Side-chain changes at the interface of a minibinder with a Variovorax transcriptional repressor

A protein surface that mixes hydrophobic and charged side chains poses a problem for a binder, which must cover the nonpolar groups without paying too much to strip water from the charges beside them. The site considered here, on a transcriptional repressor from Variovorax sp. PDC80, is such a surface: its helices present leucine, isoleucine and phenylalanine among glutamates, arginines and histidines.

The target sequence, which may be one domain of the protein, is: MRHAVRTRTDPRHVPLELEILAESARNRSVAKFFQRADRAIHEKIEGVVEAIPSARGLSAAELEATIDVIVAMSDGLVFRAVGNPKMNKEEVGKVMQRVVRFLVEDRKS

The starting design, a minibinder of 85 residues, is: SEAEELKEEAKELKEELKEALKEFKEFKKSGEKGDKEKKKKLKNKLYKIFIEILILLYNPAYSEVAKEIDDLDELADVARVALNN

Here is the predicted structure of the unmutated complex.
Amino acid sequence: MRHAVRTRTDPRHVPLELEILAESARNRSVAKFFQRADRAIHEKIEGVVEAIPSARGLSAAELEATIDVIVAMSDGLVFRAVGNPKMNKEEVGKVMQRVVRFLVEDRKS
Amino acid sequence: SEAEELKEEAKELKEELKEALKEFKEFKKSGEKGDKEKKKKLKNKLYKIFIEILILLYNPAYSEVAKEIDDLDELADVARVALNN
Repeated sequence: MRHAVRTRTDPRHVPLELEILAESARNRSVAKFFQRADRAIHEKIEGVVEAIPSARGLSAAELEATIDVIVAMSDGLVFRAVGNPKMNKEEVGKVMQRVVRFLVEDRKS
Repeated sequence: SEAEELKEEAKELKEELKEALKEFKEFKKSGEKGDKEKKKKLKNKLYKIFIEILILLYNPAYSEVAKEIDDLDELADVARVALNN
């Protein structure tokens, strides 16, 4: 999570991320590349989450949705960097880590 | 090692980006600059490379290869600006 916060809010990268997203929304060829990359990232995160013993109670549908929420949270950092450039990245990273831990490890039985 | 693999990937993307940007710039200078299909094809090629760069940046080992990525980021920004002109 700390790497995602620093990378996704880095002013050197934010314009590139925003332009890729905007172009993907209006260009089917670019959208296909973006969707392929998204699936690859999703598969990597899935592999990491599946290795955690507490995740074994998740159905395939629950796991996929959990990963979508985690990715959506990380994607939203790009918007936050534009909307709040003075954002406390260290504190945000700590809170995001807690949320991810709750979603994967600290679920109700 | 994963850091060395990432370093090599960054170098490969930089070379791909250089070649694609050169091709796009030559297209803009040529008598073909009114060819919408060729322009779209070159633009899509650049965006594919941009997406691959983003994937590289998401790797947690990125911090170990930050110097190689700095050059790639700078070139990507030049290419992004060129696309919008």

The binder meets the target with its second and third helices and the loop between them. All structures and effects on binding described here are computed predictions, not measurements. Each variant is made from the running best, initially the starting design, and compared with it.

The first variant changes phenylalanine 50 to leucine in binder helix 2, where the ring rests against target Leu16 and Ile20. The modelled interaction gets stronger, and the change is carried forward. Leu50 touches only Leu16. Elsewhere, binder Ile55 reaches target Ile41 and binder Tyr62 reaches target His13, while binder Lys43 loses its salt bridge to Glu23 and binder Tyr47 leaves Ile20. A smaller hydrophobic side chain may let the helix settle differently along the site.

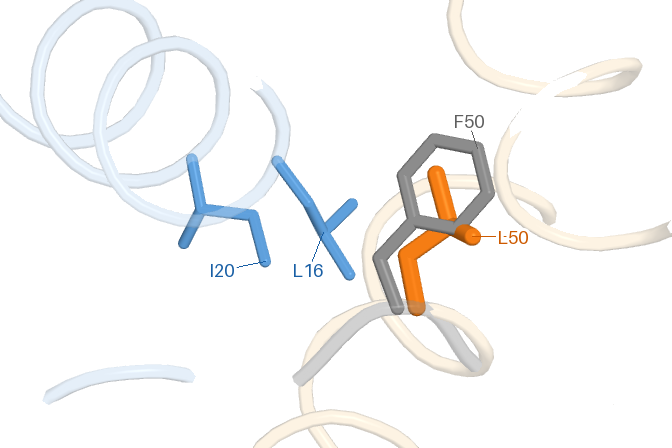
Phenylalanine 50 to leucine beside target Leu16 and Ile20, with the old side chain gray, the new one orange and target residues blue. Here and below, any dashes link polar atoms that lie close in one sampled model; a bond that most other predictions lack is treated as absent in the text.

The next variant combines leucine 54 to methionine, isoleucine 55 to valine and tyrosine 58 to glutamine in helix 2 with aspartate 73 to leucine in helix 3. Leu54 lies against target Glu17 and Ile20, and Ile55 against Ala37 and Ile41. Tyr58 hydrogen bonds to target Arg8 and Glu17 and touches Ile41, while Asp73 only grazes Arg12 and His13. The combination outperforms in silico and becomes the running best. Met54 extends its contacts to target Phe34, and Leu73 settles against Arg12 and His13, whereas Val55 and Gln58 make only marginal contact. Added nonpolar packing may outweigh the lost hydrogen bonds, though no single change can be credited.

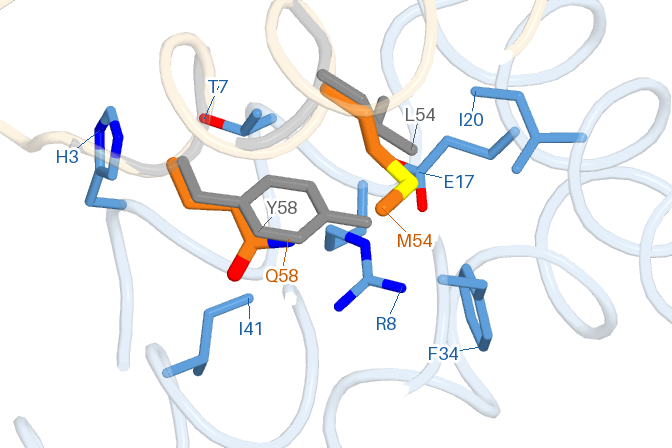
Tyrosine 58 to glutamine and leucine 54 to methionine, with target residues including Arg8, Glu17, Ile20 and Phe34.

Changing asparagine 44 to serine shortens a helix 2 side chain that hydrogen bonds to target Asn27. This is expected to reduce affinity, so Asn44 stays. Serine bonds to the same partner, and the contacts alone do not explain the loss.

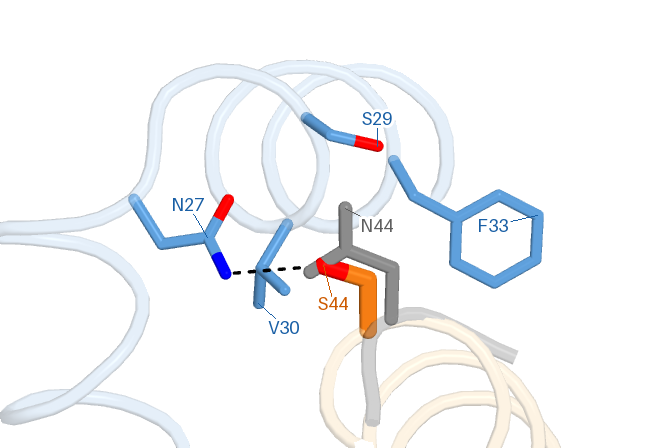
Asparagine 44 to serine near target Asn27, Ser29, Val30 and Phe33.

Another variant changes leucine 50 to tryptophan, isoleucine 51 to valine, leucine 73 to histidine and arginine 80 to glutamine. In helix 2, Leu50 touches target Leu16 and Ile20, and Ile51 sits among Ile20, Phe33 and Phe34. In helix 3, Leu73 covers target Arg12 and His13, and Arg80 lies along Pro15 and Glu19. The modelled interaction gets much weaker, and the set is discarded. Trp50 extends to target Glu19, but Val51 loses Phe34, His73 loses Arg12 and Gln80 has no stable partner. Crowding at position 50 and thinner packing elsewhere are both plausible causes.

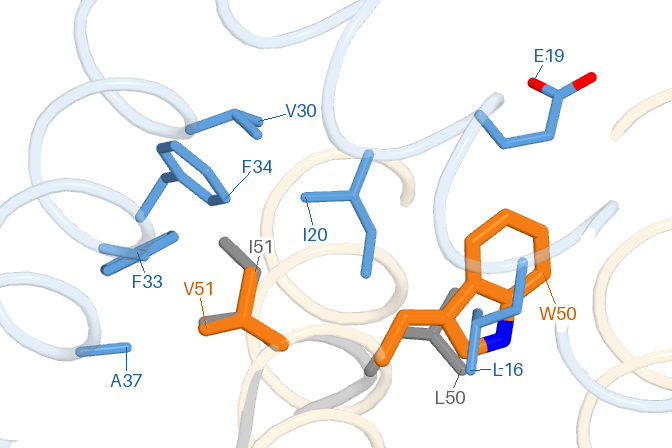
Isoleucine 51 to valine and leucine 50 to tryptophan, with target residues including Leu16, Ile20, Phe33 and Phe34.

In helix 3, alanine 76 to valine enlarges a residue that makes no consistent contact with the target. The change is expected to enhance affinity and joins the running best. Val76 meets target Leu16, and binder Arg80 gains contact with Leu16 and a salt bridge to Glu19, although binder Tyr47 leaves Glu19 and binder Leu50 leaves Ile20. The added methyl groups probably fill space beside Leu16 and help seat helix 3.

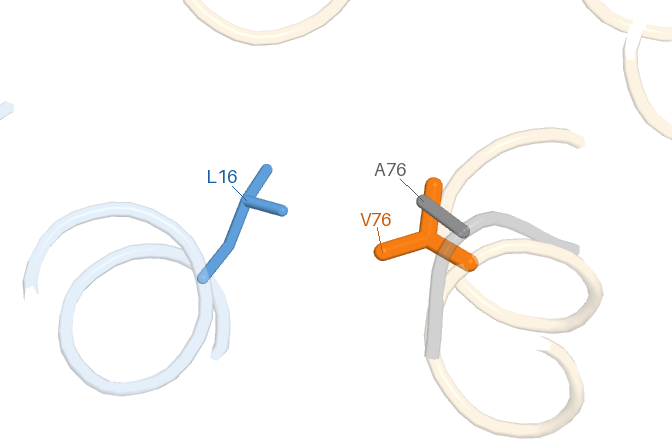
Alanine 76 to valine beside target Leu16.

Tyrosine 47 to arginine replaces a helix 2 ring that lies across target Glu23 and Val30. This variant underperforms in silico and is set aside. Arg47 keeps both partners, adds target Ile20 and forms a salt bridge with Glu23, while binder Met54 loses target Phe34. An ion pair carries a desolvation cost and may not make up for the flat packing surface of the ring.

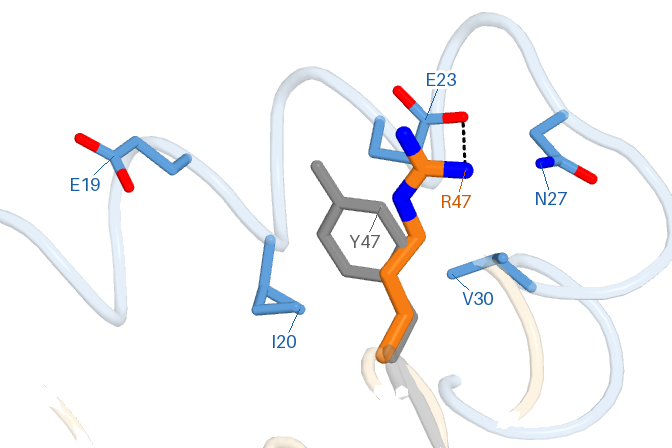
Tyrosine 47 to arginine, with target residues including Ile20, Glu23 and Val30.

A variant confined to helix 2 changes asparagine 44 to threonine, tyrosine 47 to lysine, lysine 48 to tyrosine and leucine 57 to aspartate. On the target, Asn44 bonds to Asn27, Tyr47 touches Glu23 and Val30, Lys48 rests on Phe33 and Leu57 on His13. Predicted affinity falls sharply, and none of the changes is kept. The binder can no longer be placed reliably on the target, so there are no new contacts to interpret and no basis for blaming one change.

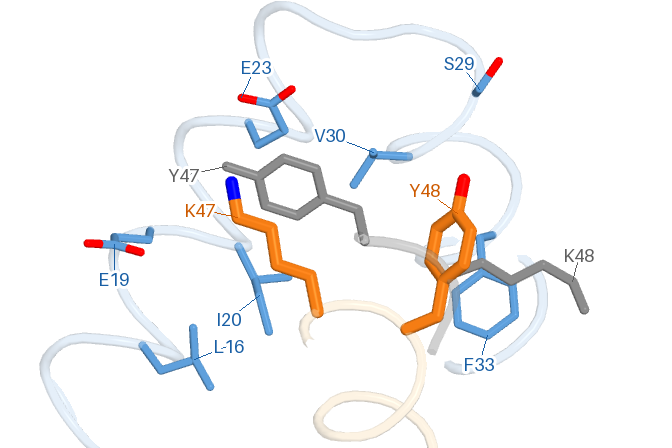
Tyrosine 47 to lysine and lysine 48 to tyrosine, with target residues including Glu23, Val30 and Phe33.

Lysine 48 to proline and leucine 57 to asparagine are next combined with leucine 73 to isoleucine and asparagine 84 to alanine in helix 3. Lys48 contacts target Phe33, both leucines contact His13, Leu73 also meets Arg12, and Asn84 just brushes Glu19. The variant underperforms by a wide margin in silico and is dropped. Pro48 still touches target Phe33 and Asn57 hydrogen bonds to His13, but Ile73 loses Arg12, Ala84 has no lasting contact, and binder Arg80 loses its salt bridge. Proline may distort helix 2, and a polar residue may suit position 57 poorly, but these effects cannot be separated here.

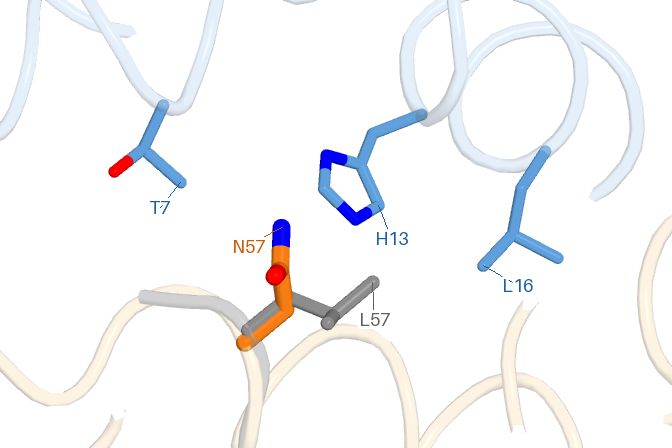
Leucine 57 to asparagine near target Thr7, His13 and Leu16.

A related variant joins lysine 48 to proline with leucine 57 to tyrosine, leucine 73 to methionine and valine 76 to methionine. The original residues together cover target Phe33, His13, Arg12 and Leu16. The modelled interaction becomes far weaker, leaving the running best unchanged. Each new residue keeps its predecessor's partners, and Tyr57 adds a backbone hydrogen bond to target His3, but binder Arg80 parts from Glu19. Proline, which lacks the amide hydrogen that a helix uses, is again a suspect, as is the added bulk at the other positions.

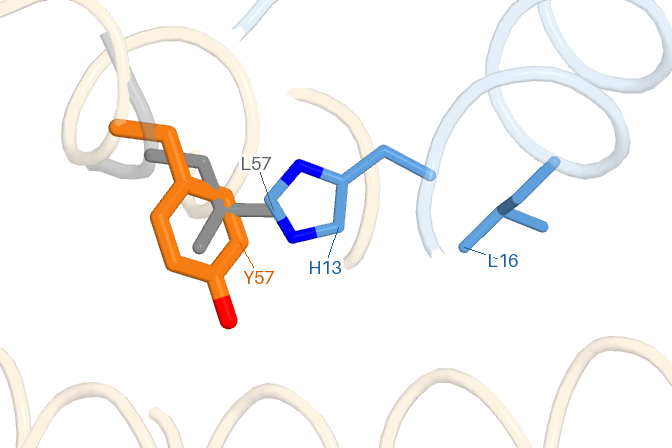
Leucine 57 to tyrosine beside target His13 and Leu16.

Asparagine 44 to glutamine adds a methylene group to the side chain that bonds to target Asn27. The change is expected to reduce affinity and is not retained. Gln44 gives up Asn27 and instead touches and hydrogen bonds to target Ser29. Together with the serine result, this suggests that both the length and the amide of asparagine suit the position.

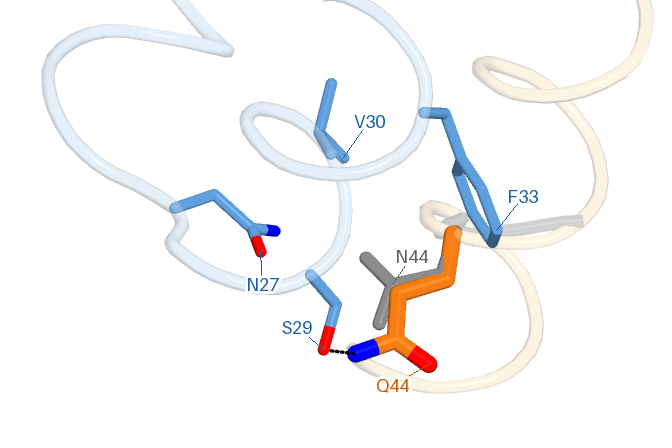
Asparagine 44 to glutamine near target Asn27, Ser29, Val30 and Phe33.

Near the end of helix 3, asparagine 84 to lysine alters a residue in only glancing contact with target Glu19. Predicted affinity is essentially unchanged, and Asn84 remains. Lys84 forms a salt bridge with Glu19, while binder Arg80 loses its packing against that residue. The new pair may add little because Arg80 already offsets the glutamate's charge.

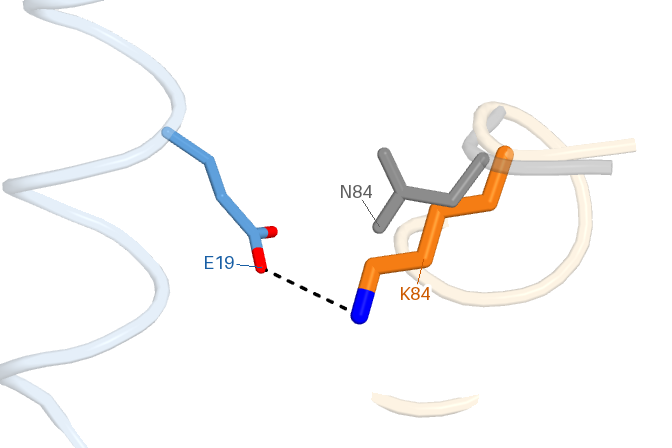
Asparagine 84 to lysine beside target Glu19.

Glutamine 58 to valine acts at the end of helix 2, where the glutamine of the running best lies against target Arg8. The modelled interaction gets weaker, so glutamine is kept. Val58 loses Arg8 and only skims target His3, although binder Val55 gains contact with Ala37. A short, branched side chain probably cannot span the distance to the arginine.

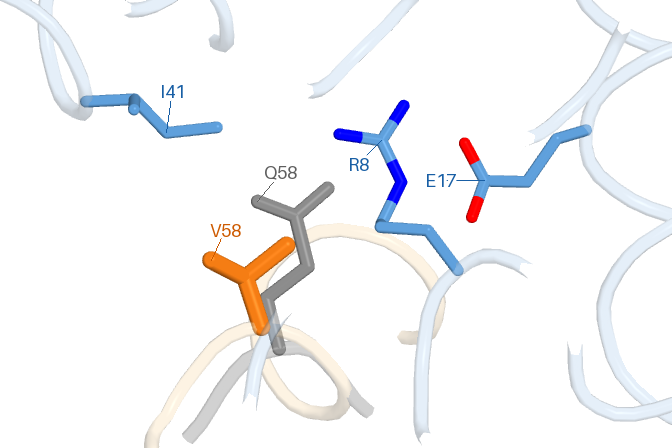
Glutamine 58 to valine near target Arg8, Glu17 and Ile41.

Tyrosine 47 to isoleucine puts an aliphatic group in place of the ring that covers target Glu23 and Val30. In silico the variant underperforms heavily, and it is rejected. Ile47 touches the same residues, and contacts even appear elsewhere, so the contact pattern does not account for the size of the loss. Since arginine also falls short, the shape of the aromatic ring may matter more than charge or hydrophobicity alone.

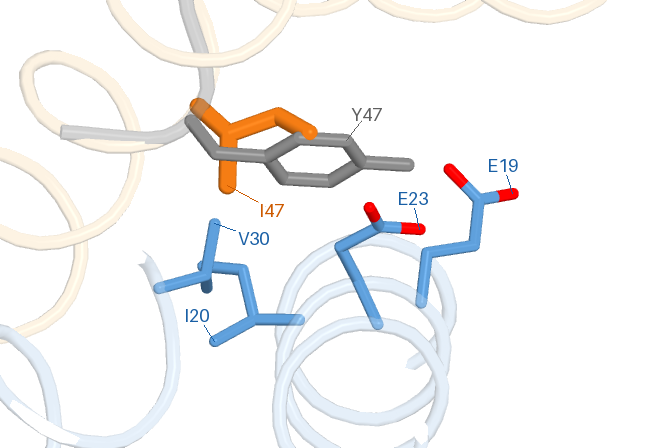
Tyrosine 47 to isoleucine near target Glu19, Ile20, Glu23 and Val30.

Lysine 48 to glutamine removes the charge from the side chain resting on target Phe33. The modelled interaction holds about level, and the running best keeps lysine. Gln48 lies on the same ring, which suggests that this contact depends on the methylene groups the two residues share and needs no positive charge.

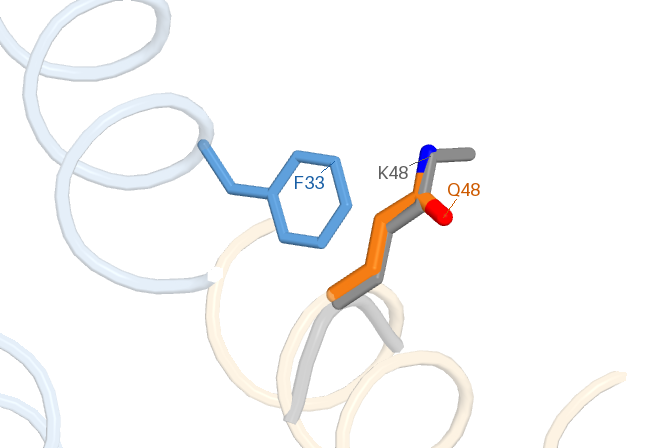
Lysine 48 to glutamine beside target Phe33.

Leucine 50 to glutamate introduces an acid where the leucine touches target Leu16. The variant underperforms in silico, and Leu50 stays. Glu50 contacts both Leu16 and Ile20 of the target, but holding a carboxylate against these nonpolar groups probably costs hydration without offering a compensating partner.

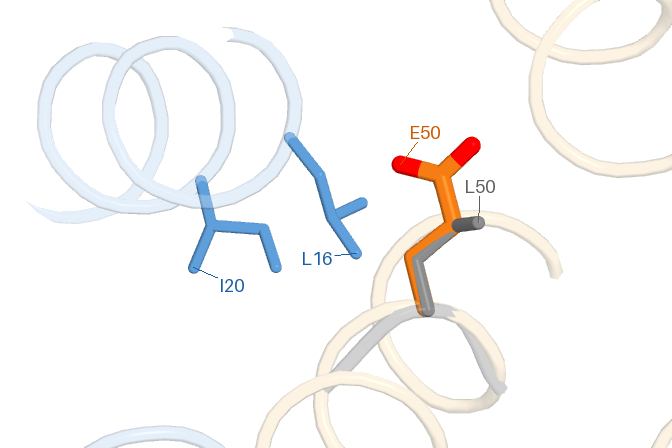
Leucine 50 to glutamate beside target Leu16 and Ile20.

Isoleucine 51 to methionine is tested together with isoleucine 53 to lysine, proline 60 to methionine and arginine 80 to histidine. In helix 2, Ile51 nestles among target Ile20, Phe33 and Phe34, and Ile53 scarcely reaches Leu16. Pro60, in the loop, touches target His3, and Arg80 lies along Pro15 and Leu16 while pairing with Glu19. The set is expected to reduce affinity greatly and is not adopted. No dependable arrangement of the complex emerges. Replacing the well-engaged Ile51 and Arg80 is a plausible cause, though neither change is tested alone.

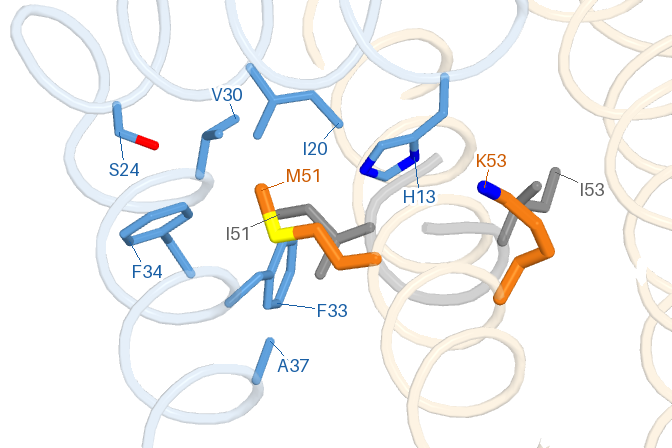
Isoleucine 51 to methionine and isoleucine 53 to lysine, with target residues including His13, Ile20, Phe33 and Phe34.

Leucine 57 to glutamate places a charge on the helix 2 residue that leans on target His13. The modelled interaction gets much weaker, and leucine is retained. Glu57 still touches His13 and adds a hydrogen bond to it, but binder Leu73 loses its contact with that histidine. The ring appears to be better served by nonpolar cover than by a polar partner, which is consistent with the combined variants carrying aspartate or asparagine here.

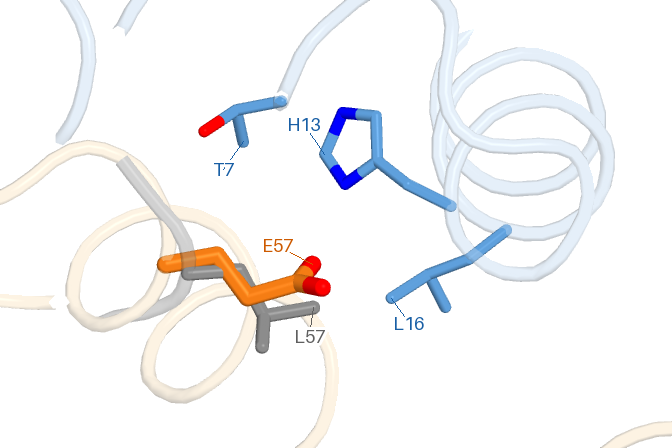
Leucine 57 to glutamate near target Thr7, His13 and Leu16.

The best design overall carries phenylalanine 50 to leucine, leucine 54 to methionine, isoleucine 55 to valine, tyrosine 58 to glutamine, aspartate 73 to leucine and alanine 76 to valine. It far outperforms the starting design in silico, and its interface is predicted with confidence.

Its sequence is: SEAEELKEEAKELKEELKEALKEFKEFKKSGEKGDKEKKKKLKNKLYKILIEIMVLLQNPAYSEVAKEIDDLLELVDVARVALNN

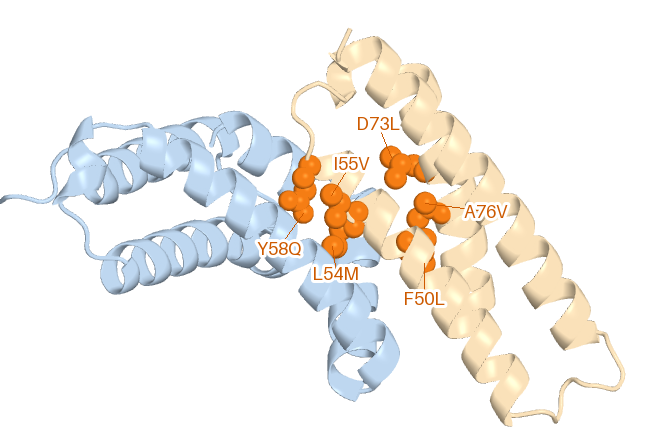
The whole final complex, with the target pale blue, the binder pale orange and the side chains that differ from the start as orange spheres.

The predictions favor a binder that covers the target's nonpolar surface with hydrophobic side chains of moderate size. Single changes support leucine at binder position 50 and valine at 76 against target Leu16, leucine at 57 against His13, and tyrosine at 47 across Glu23 and Val30. Binder Ile51 and Met54 cover target Ile20 and Phe34, binder Leu73 meets Arg12 and His13, and binder Arg80 pairs with Glu19, although the evidence for these choices comes only from combined changes.

Around this core, the predictions favor polar residues of suitable reach: asparagine at 44 for target Asn27, and glutamine over valine at 58 for Arg8. The binder loop also contacts target His3 through Asn59, Pro60 and Tyr62, and binder Asp70 pairs with Arg12, but these contacts are not tested individually. Position 48 accepts lysine or glutamine, and position 84 asparagine or lysine. The predictions disfavor acids at 50 and 57, loss of the ring at 47 and, less certainly, large aromatics at 50 and proline within helix 2. A new hydrogen bond or salt bridge is not expected to repay the loss of a well-fitted leucine or tyrosine on this surface.